Designing a nanobody against a DUF5659 domain-containing protein

The site on this Bacillales protein poses a problem of mixed chemistry. Its strands carry greasy side chains, including Phe10, Phe12, Ile30, Phe42 and Met44, while polar Arg9, His35 and Gln37 lie in the neighbouring helix, strand and loop. A binder has to cover the first kind without leaving the second stranded from water and hydrogen-bond partners.

Target sequence: MTNLKVKERFYFSYSKKESDFLKEKGLFYITKAIHPQSNVCFTMWDRNEDLLTILKEFNQLHKNVN

Starting nanobody: QVQLQESGGGSVQPGGSLTLSCAASGYTDGIIAMGWFRQAPGKENEGVAAINISDGTPTYADSVKGRFTISRDNAKDTVYLRMNSLKPEDTAIYYCASLSYDYPDGGLSMYWGQGTQVTVSS

Modelled complex:
């Protein structure tokens, strides 16, 4: 139940490459932590229009890399 | 389930200081981070500061860096936001929030306090 509100408001990145790309584009994460189940480091971001636009760019770059 | 209780809001003149407190209760073992968000009238809710519970590492919005300090009580699930050099644009309802993992496989959840008003005006 509460997970739907979290994913509607925030974006969680579990990829250092992705998080670094977002930072390079001028965004700032809300917090950085380690997921207690998987022990993977993640960053938490506001899910706003700037984030969504930059994520589309990131995904296009990685879709085209072979 | 986590309950969050804020306190410390109020009215101050520009240049003034306030300290907000947020106490977490309930099933706090899953708390990964705690922090503060704010919402001014007619504006979007924005992150202000957060603290990683395991190592105490703080993160701040650019608009508050150097003026606000987030900290936590070593012995309790309580975080503080010390706000110095307050400006009229800091006027907002401030919400405490926790990022928690709901064991065993419930995933990440956000819990929110009721909010406390901070007003900075001449």

Every structure and outcome here is a computed estimate, and none has been measured. Residues are numbered sequentially along each chain, not by an antibody scheme. Substitutions are always in the binder, whose variable loops are CDR1, CDR2 and CDR3.

1. Problem: What does Ile32→Thr/Tyr103→Leu do to the starting design? Solution: Predicted binding is weaker. In CDR1, Ile32 rests against the target's Pro36, which Tyr103 in CDR3 only grazes. The variant has no reliable placement on the target. Less nonpolar cover for the proline may be the cause, but the two substitutions cannot be separated.

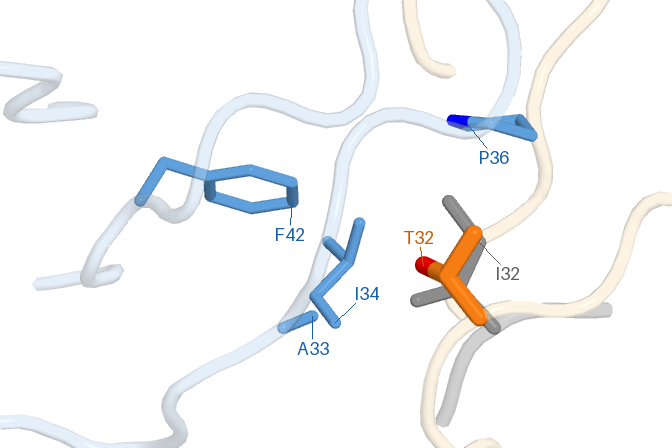
Ile32→Thr near the target's Ala33, Ile34, Pro36 and Phe42, with the old side chain gray, the new one orange and target residues blue. In every panel, a dashed line is a polar contact in that particular model; the description keeps to bonds found in a majority of the models.

2. Problem: How does Ile32→Val fare alone? Solution: The variant is less likely to bind, by the model, and its position becomes uncertain. Valine keeps isoleucine's greasy, branched character but is a carbon shorter, which suggests that reaching the target's Pro36 takes length as well as hydrophobicity.

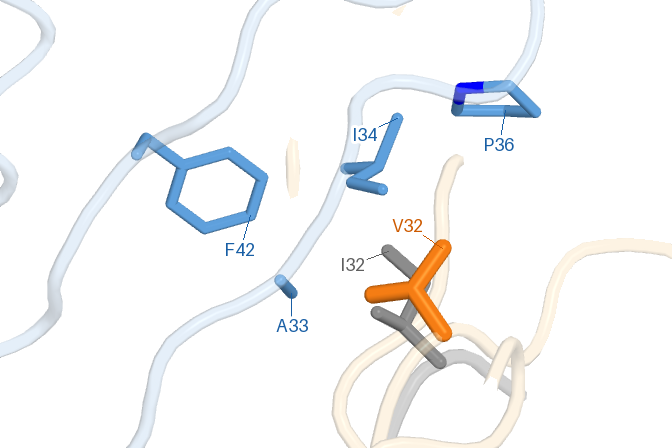
Ile32→Val beside the target's Ala33, Ile34, Pro36 and Phe42.

3. Problem: What follows from Ser109→Tyr in CDR3? Solution: The modelled interface deteriorates. Serine just brushes the target's Asn3 and Val6, and with tyrosine no dependable complex emerges. A bulky ring may be hard to fit beside the target's N-terminal stretch.

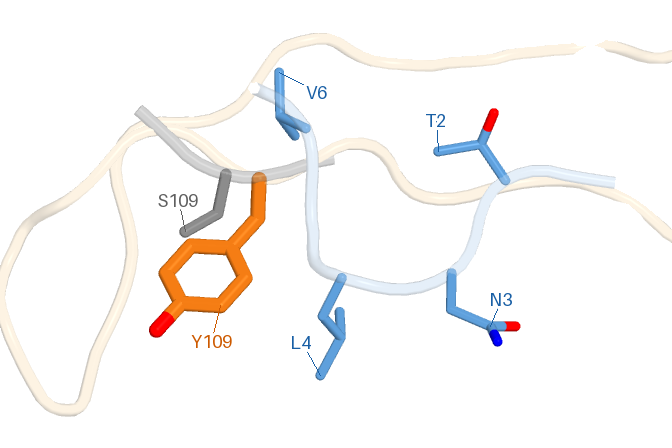
Ser109→Tyr with the target's Thr2, Asn3, Leu4 and Val6.

4. Problem: What is the effect of Leu99→Asn/Tyr101→Asn in CDR3? Solution: Predicted binding is much weaker. Leu99 sits against the target's Phe12 and Phe42, and Tyr101 lies along its His35, Pro36 and Gln37. Small polar amides presumably replace these broad surfaces poorly, and the model cannot place the variant with confidence. Either substitution, or both, could be responsible.

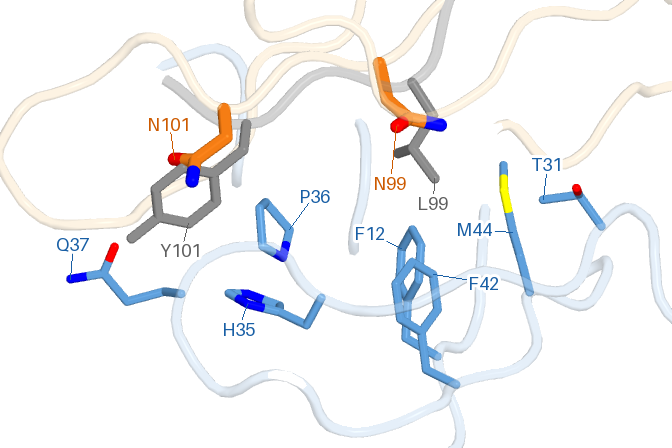
Leu99→Asn/Tyr101→Asn laid onto the earlier design's pose, near the target's Phe12, His35, Pro36, Gln37 and Phe42.

5. Problem: What happens with Ala50→Tyr in CDR2? Solution: The model rates binding as less likely. Alanine's methyl group lightly touches the target's Ile30 and Thr31, while the tyrosine variant finds no settled position. There is probably too little room for a ring against this strand.

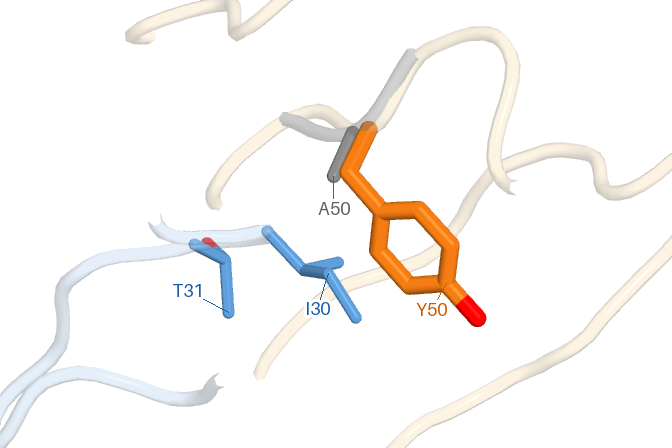
Ala50→Tyr next to the target's Ile30 and Thr31.

6. Problem: Where does Asp105→Ala in CDR3 lead? Solution: The modelled interface improves, and the variant becomes the running best. Aspartate forms a hydrogen bond to the target's Gln37, whereas alanine makes no lasting contact. The contacts do not explain the gain, though the bond may not repay the cost of drawing a charge partly out of water.

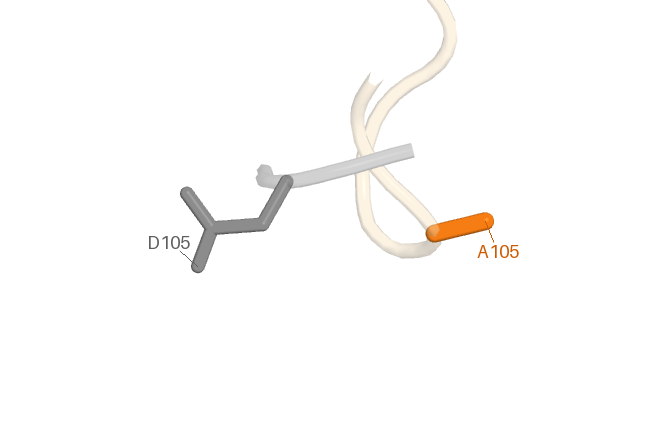
Asp105→Ala, with the old binder laid onto the new pose and no target residue close enough to draw.

7. Problem: How does Ala50→Asp/Leu99→Tyr compare with the running best? Solution: It is far less likely to bind, by the model. Ala50 now nestles against the target's Ile30, and Leu99 against its Phe12 and Phe42. The variant, which has no trustworthy pose, brings a charge to one greasy spot and a larger ring to the other. Either could be harmful.

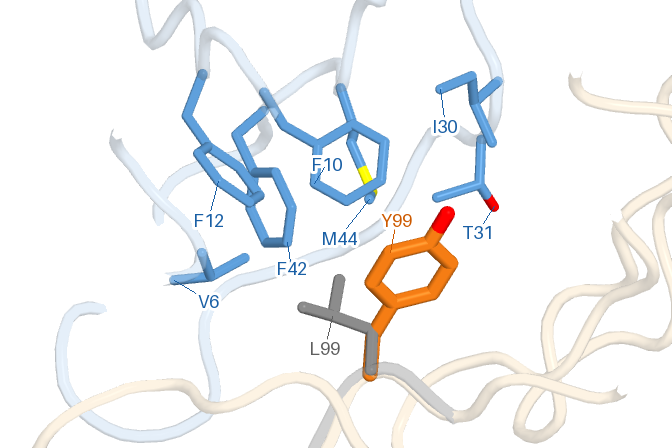
Leu99→Tyr laid onto the earlier design's pose, among the target's Phe10, Phe12, Phe42 and Met44.

8. Problem: What comes of Asn52→Tyr/Thr59→Ala/Leu108→Phe? Solution: The modelled interface deteriorates sharply. In CDR2, Asn52 hydrogen-bonds to the backbone of the target's Lys32, and Thr59 leans on its Tyr29 and Ile30. In CDR3, Leu108 fits against the target's Phe12, His35 and Phe42. The variant's placement is unresolved. A lost bond, reduced packing and crowding are all plausible causes, and none is isolated.

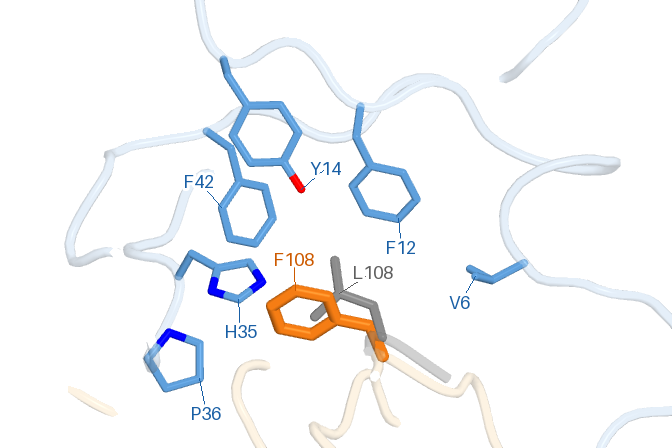
Leu108→Phe laid onto the earlier design's pose, near the target's Phe12, His35 and Phe42.

9. Problem: What does Met110→Val do in CDR3? Solution: Predicted binding is stronger, making this the running best. Methionine touches the target's Val6, Phe10 and Met44, and valine keeps Val6 and Phe10 while giving up Met44. A compact, less flexible side chain may settle more easily here while still supplying nonpolar surface.

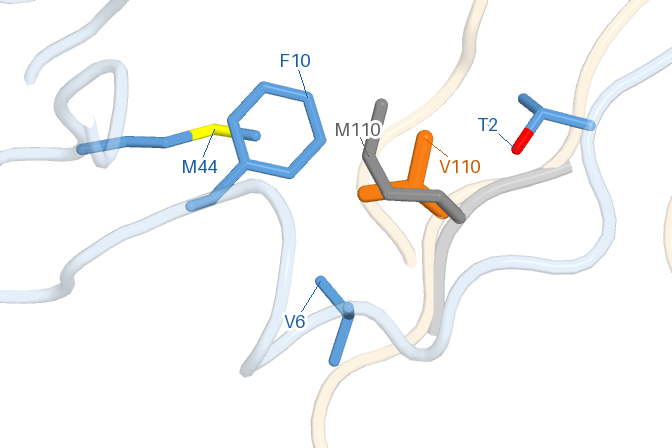
Met110→Val with the target's Thr2, Val6, Phe10 and Met44.

10. Problem: How does Leu99→Met fare? Solution: Predicted binding becomes much weaker. Leucine by now contacts the target's Phe12, Phe42 and Met44, and methionine does too, although the binder's Ala33 loses its contact with the target's Thr31. The contacts hardly account for so large a drop. Perhaps the unbranched chain fills the space differently and shifts its neighbours.

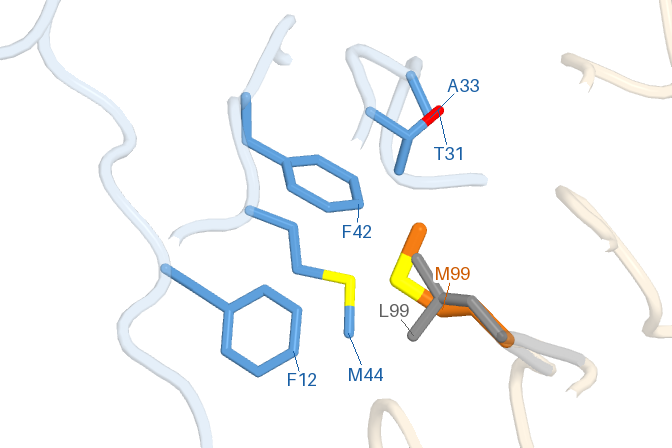
Leu99→Met among the target's Phe12, Thr31, Ala33, Phe42 and Met44.

11. Problem: What is the result of Ile32→Leu/Gly107→Lys/Ser109→Glu? Solution: The variant is more likely to bind, by the model, and all three substitutions are carried forward. Leu32 keeps isoleucine's contact with the target's Pro36 and adds its Ala33 and Phe42, while the binder's Tyr103 also settles onto Pro36. In CDR3, position 107 has no stable contact before or after, and Glu109 skims the target's Val6, where serine had no steady partner. Leucine, branching farther from the backbone, may reach this patch better, but the gain belongs to the set.

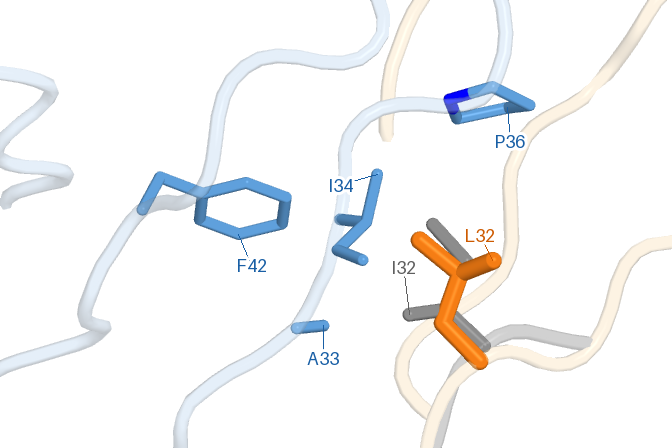
Ile32→Leu beside the target's Ala33, Ile34, Pro36 and Phe42.

12. Problem: What happens with Tyr101→Lys? Solution: The modelled interface deteriorates greatly. Tyrosine's ring spans the target's His35, Pro36 and Gln37, and with lysine the model no longer finds a convincing complex. A flexible, charged chain is probably a poor stand-in for a flat face against histidine and proline.

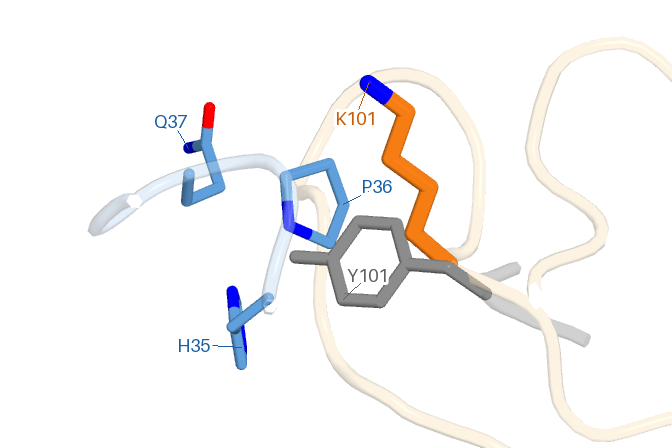
Tyr101→Lys with the target's His35, Pro36 and Gln37.

13. Problem: What happens with Tyr101→Phe? Solution: Predicted binding is essentially unchanged, so the running best keeps tyrosine. Phenylalanine meets the same target residues, His35, Pro36 and Gln37. Together with the lysine result, this suggests that the ring matters and the hydroxyl adds little.

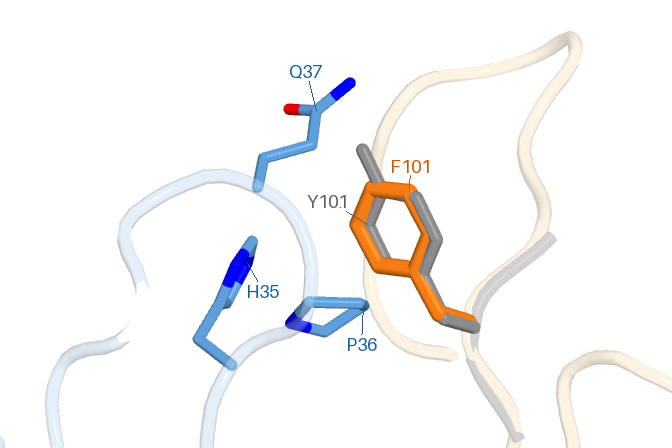
Tyr101→Phe with the target's His35, Pro36 and Gln37.

14. Problem: What is the effect of Leu99→Ile? Solution: By the model, this variant is less likely to bind. Isoleucine keeps the target's Met44 but loses its Phe12 and Phe42, and the binder's Leu32 parts from the target's Ala33. The two side chains are isomers, so shape appears to be decisive, consistent with the poor results of the other variants at position 99.

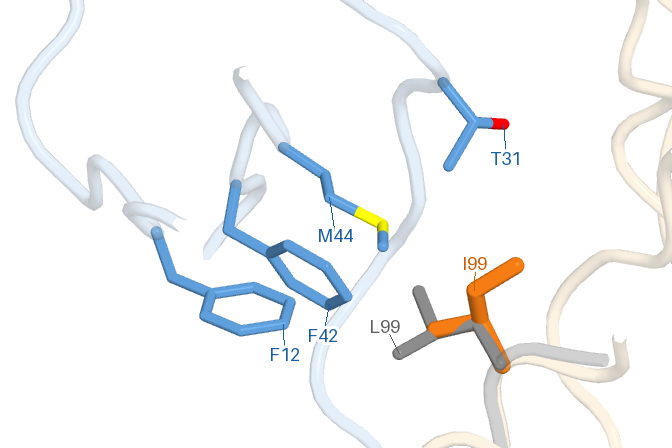
Leu99→Ile among the target's Phe12, Thr31, Phe42 and Met44.

15. Problem: Where does Leu32→Gly lead? Solution: Predicted binding is far weaker, and the binder's placement becomes doubtful. Glycine has no side chain to cover the target's Ala33, Pro36 and Phe42, and it may also loosen CDR1. As with valine and threonine, a smaller residue seems to fall short here.

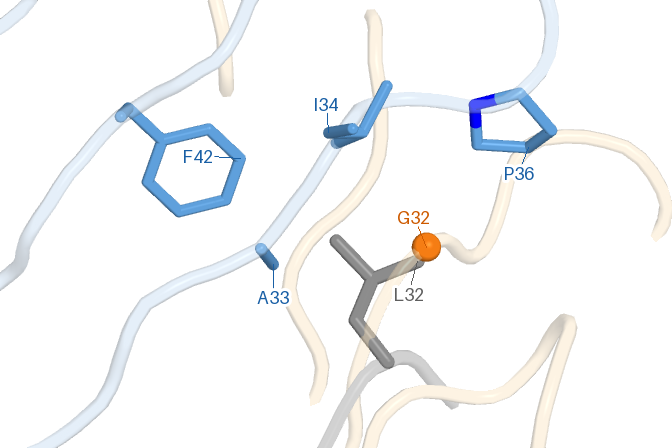
Leu32→Gly near the target's Ala33, Ile34, Pro36 and Phe42.

16. Problem: What does Thr57→Val/Pro58→Ala do in CDR2? Solution: The modelled interface improves, and both substitutions are kept. Neither position holds a steady contact with the target before or after. Nearby, the binder's Thr59 trades packing on the target's Ile30 for a hydrogen bond to that residue's backbone, and framework Trp112 gains a bond to the backbone of the target's Thr2. The effect is presumably indirect, perhaps a small adjustment of CDR2, and cannot be assigned to either substitution.

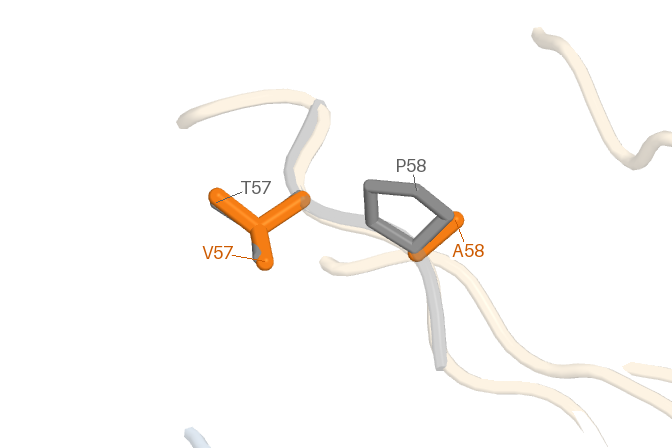
Thr57→Val/Pro58→Ala, with no target residue close enough to draw.

The best design overall is variant 16, which carries Ile32→Leu/Thr57→Val/Pro58→Ala/Asp105→Ala/Gly107→Lys/Ser109→Glu/Met110→Val. Its predicted binding is much stronger than the starting design's, and its interface is modelled with confidence.

Final nanobody: QVQLQESGGGSVQPGGSLTLSCAASGYTDGILAMGWFRQAPGKENEGVAAINISDGVATYADSVKGRFTISRDNAKDTVYLRMNSLKPEDTAIYYCASLSYDYPAGKLEVYWGQGTQVTVSS

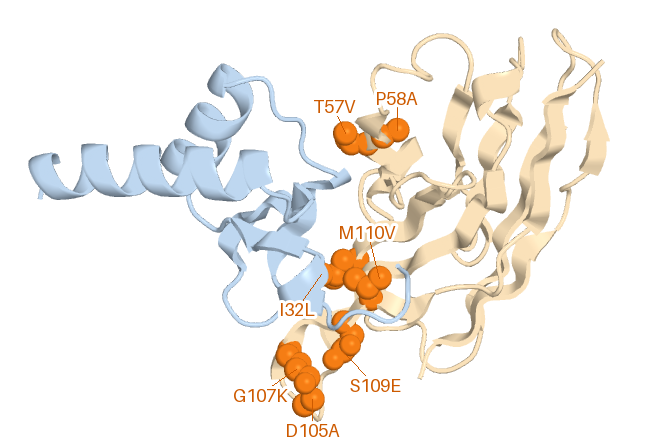
The whole final complex, with the target pale blue, the binder pale orange and side chains that differ from the start as orange spheres.

What does this target want from a binder? The predictions favor closely fitted nonpolar side chains. At position 99 they favor leucine, against the target's Phe12, Phe42 and Met44, over even methionine or isoleucine. They favor an aromatic ring at 101 along the target's His35, Pro36 and Gln37, a large aliphatic residue such as leucine at 32 over its Pro36, compact valine at 110 on its Val6 and Phe10, and small alanine at 50 beside its Ile30.

Other binder contacts are not tested individually. Leu108 lies on the target's Phe12, His35 and Phe42, and framework Phe37 and Trp112 cover its Phe10. Asn52, Thr59 and Trp112 hydrogen-bond to the target's backbone, and framework Asn45 bonds to its Arg9.

The predictions argue against shrinking position 32, putting tyrosine at 50 or 109, and replacing the ring at 101 with a charged chain. They also favor alanine over aspartate at 105, a sign that a hydrogen bond is not always worth keeping.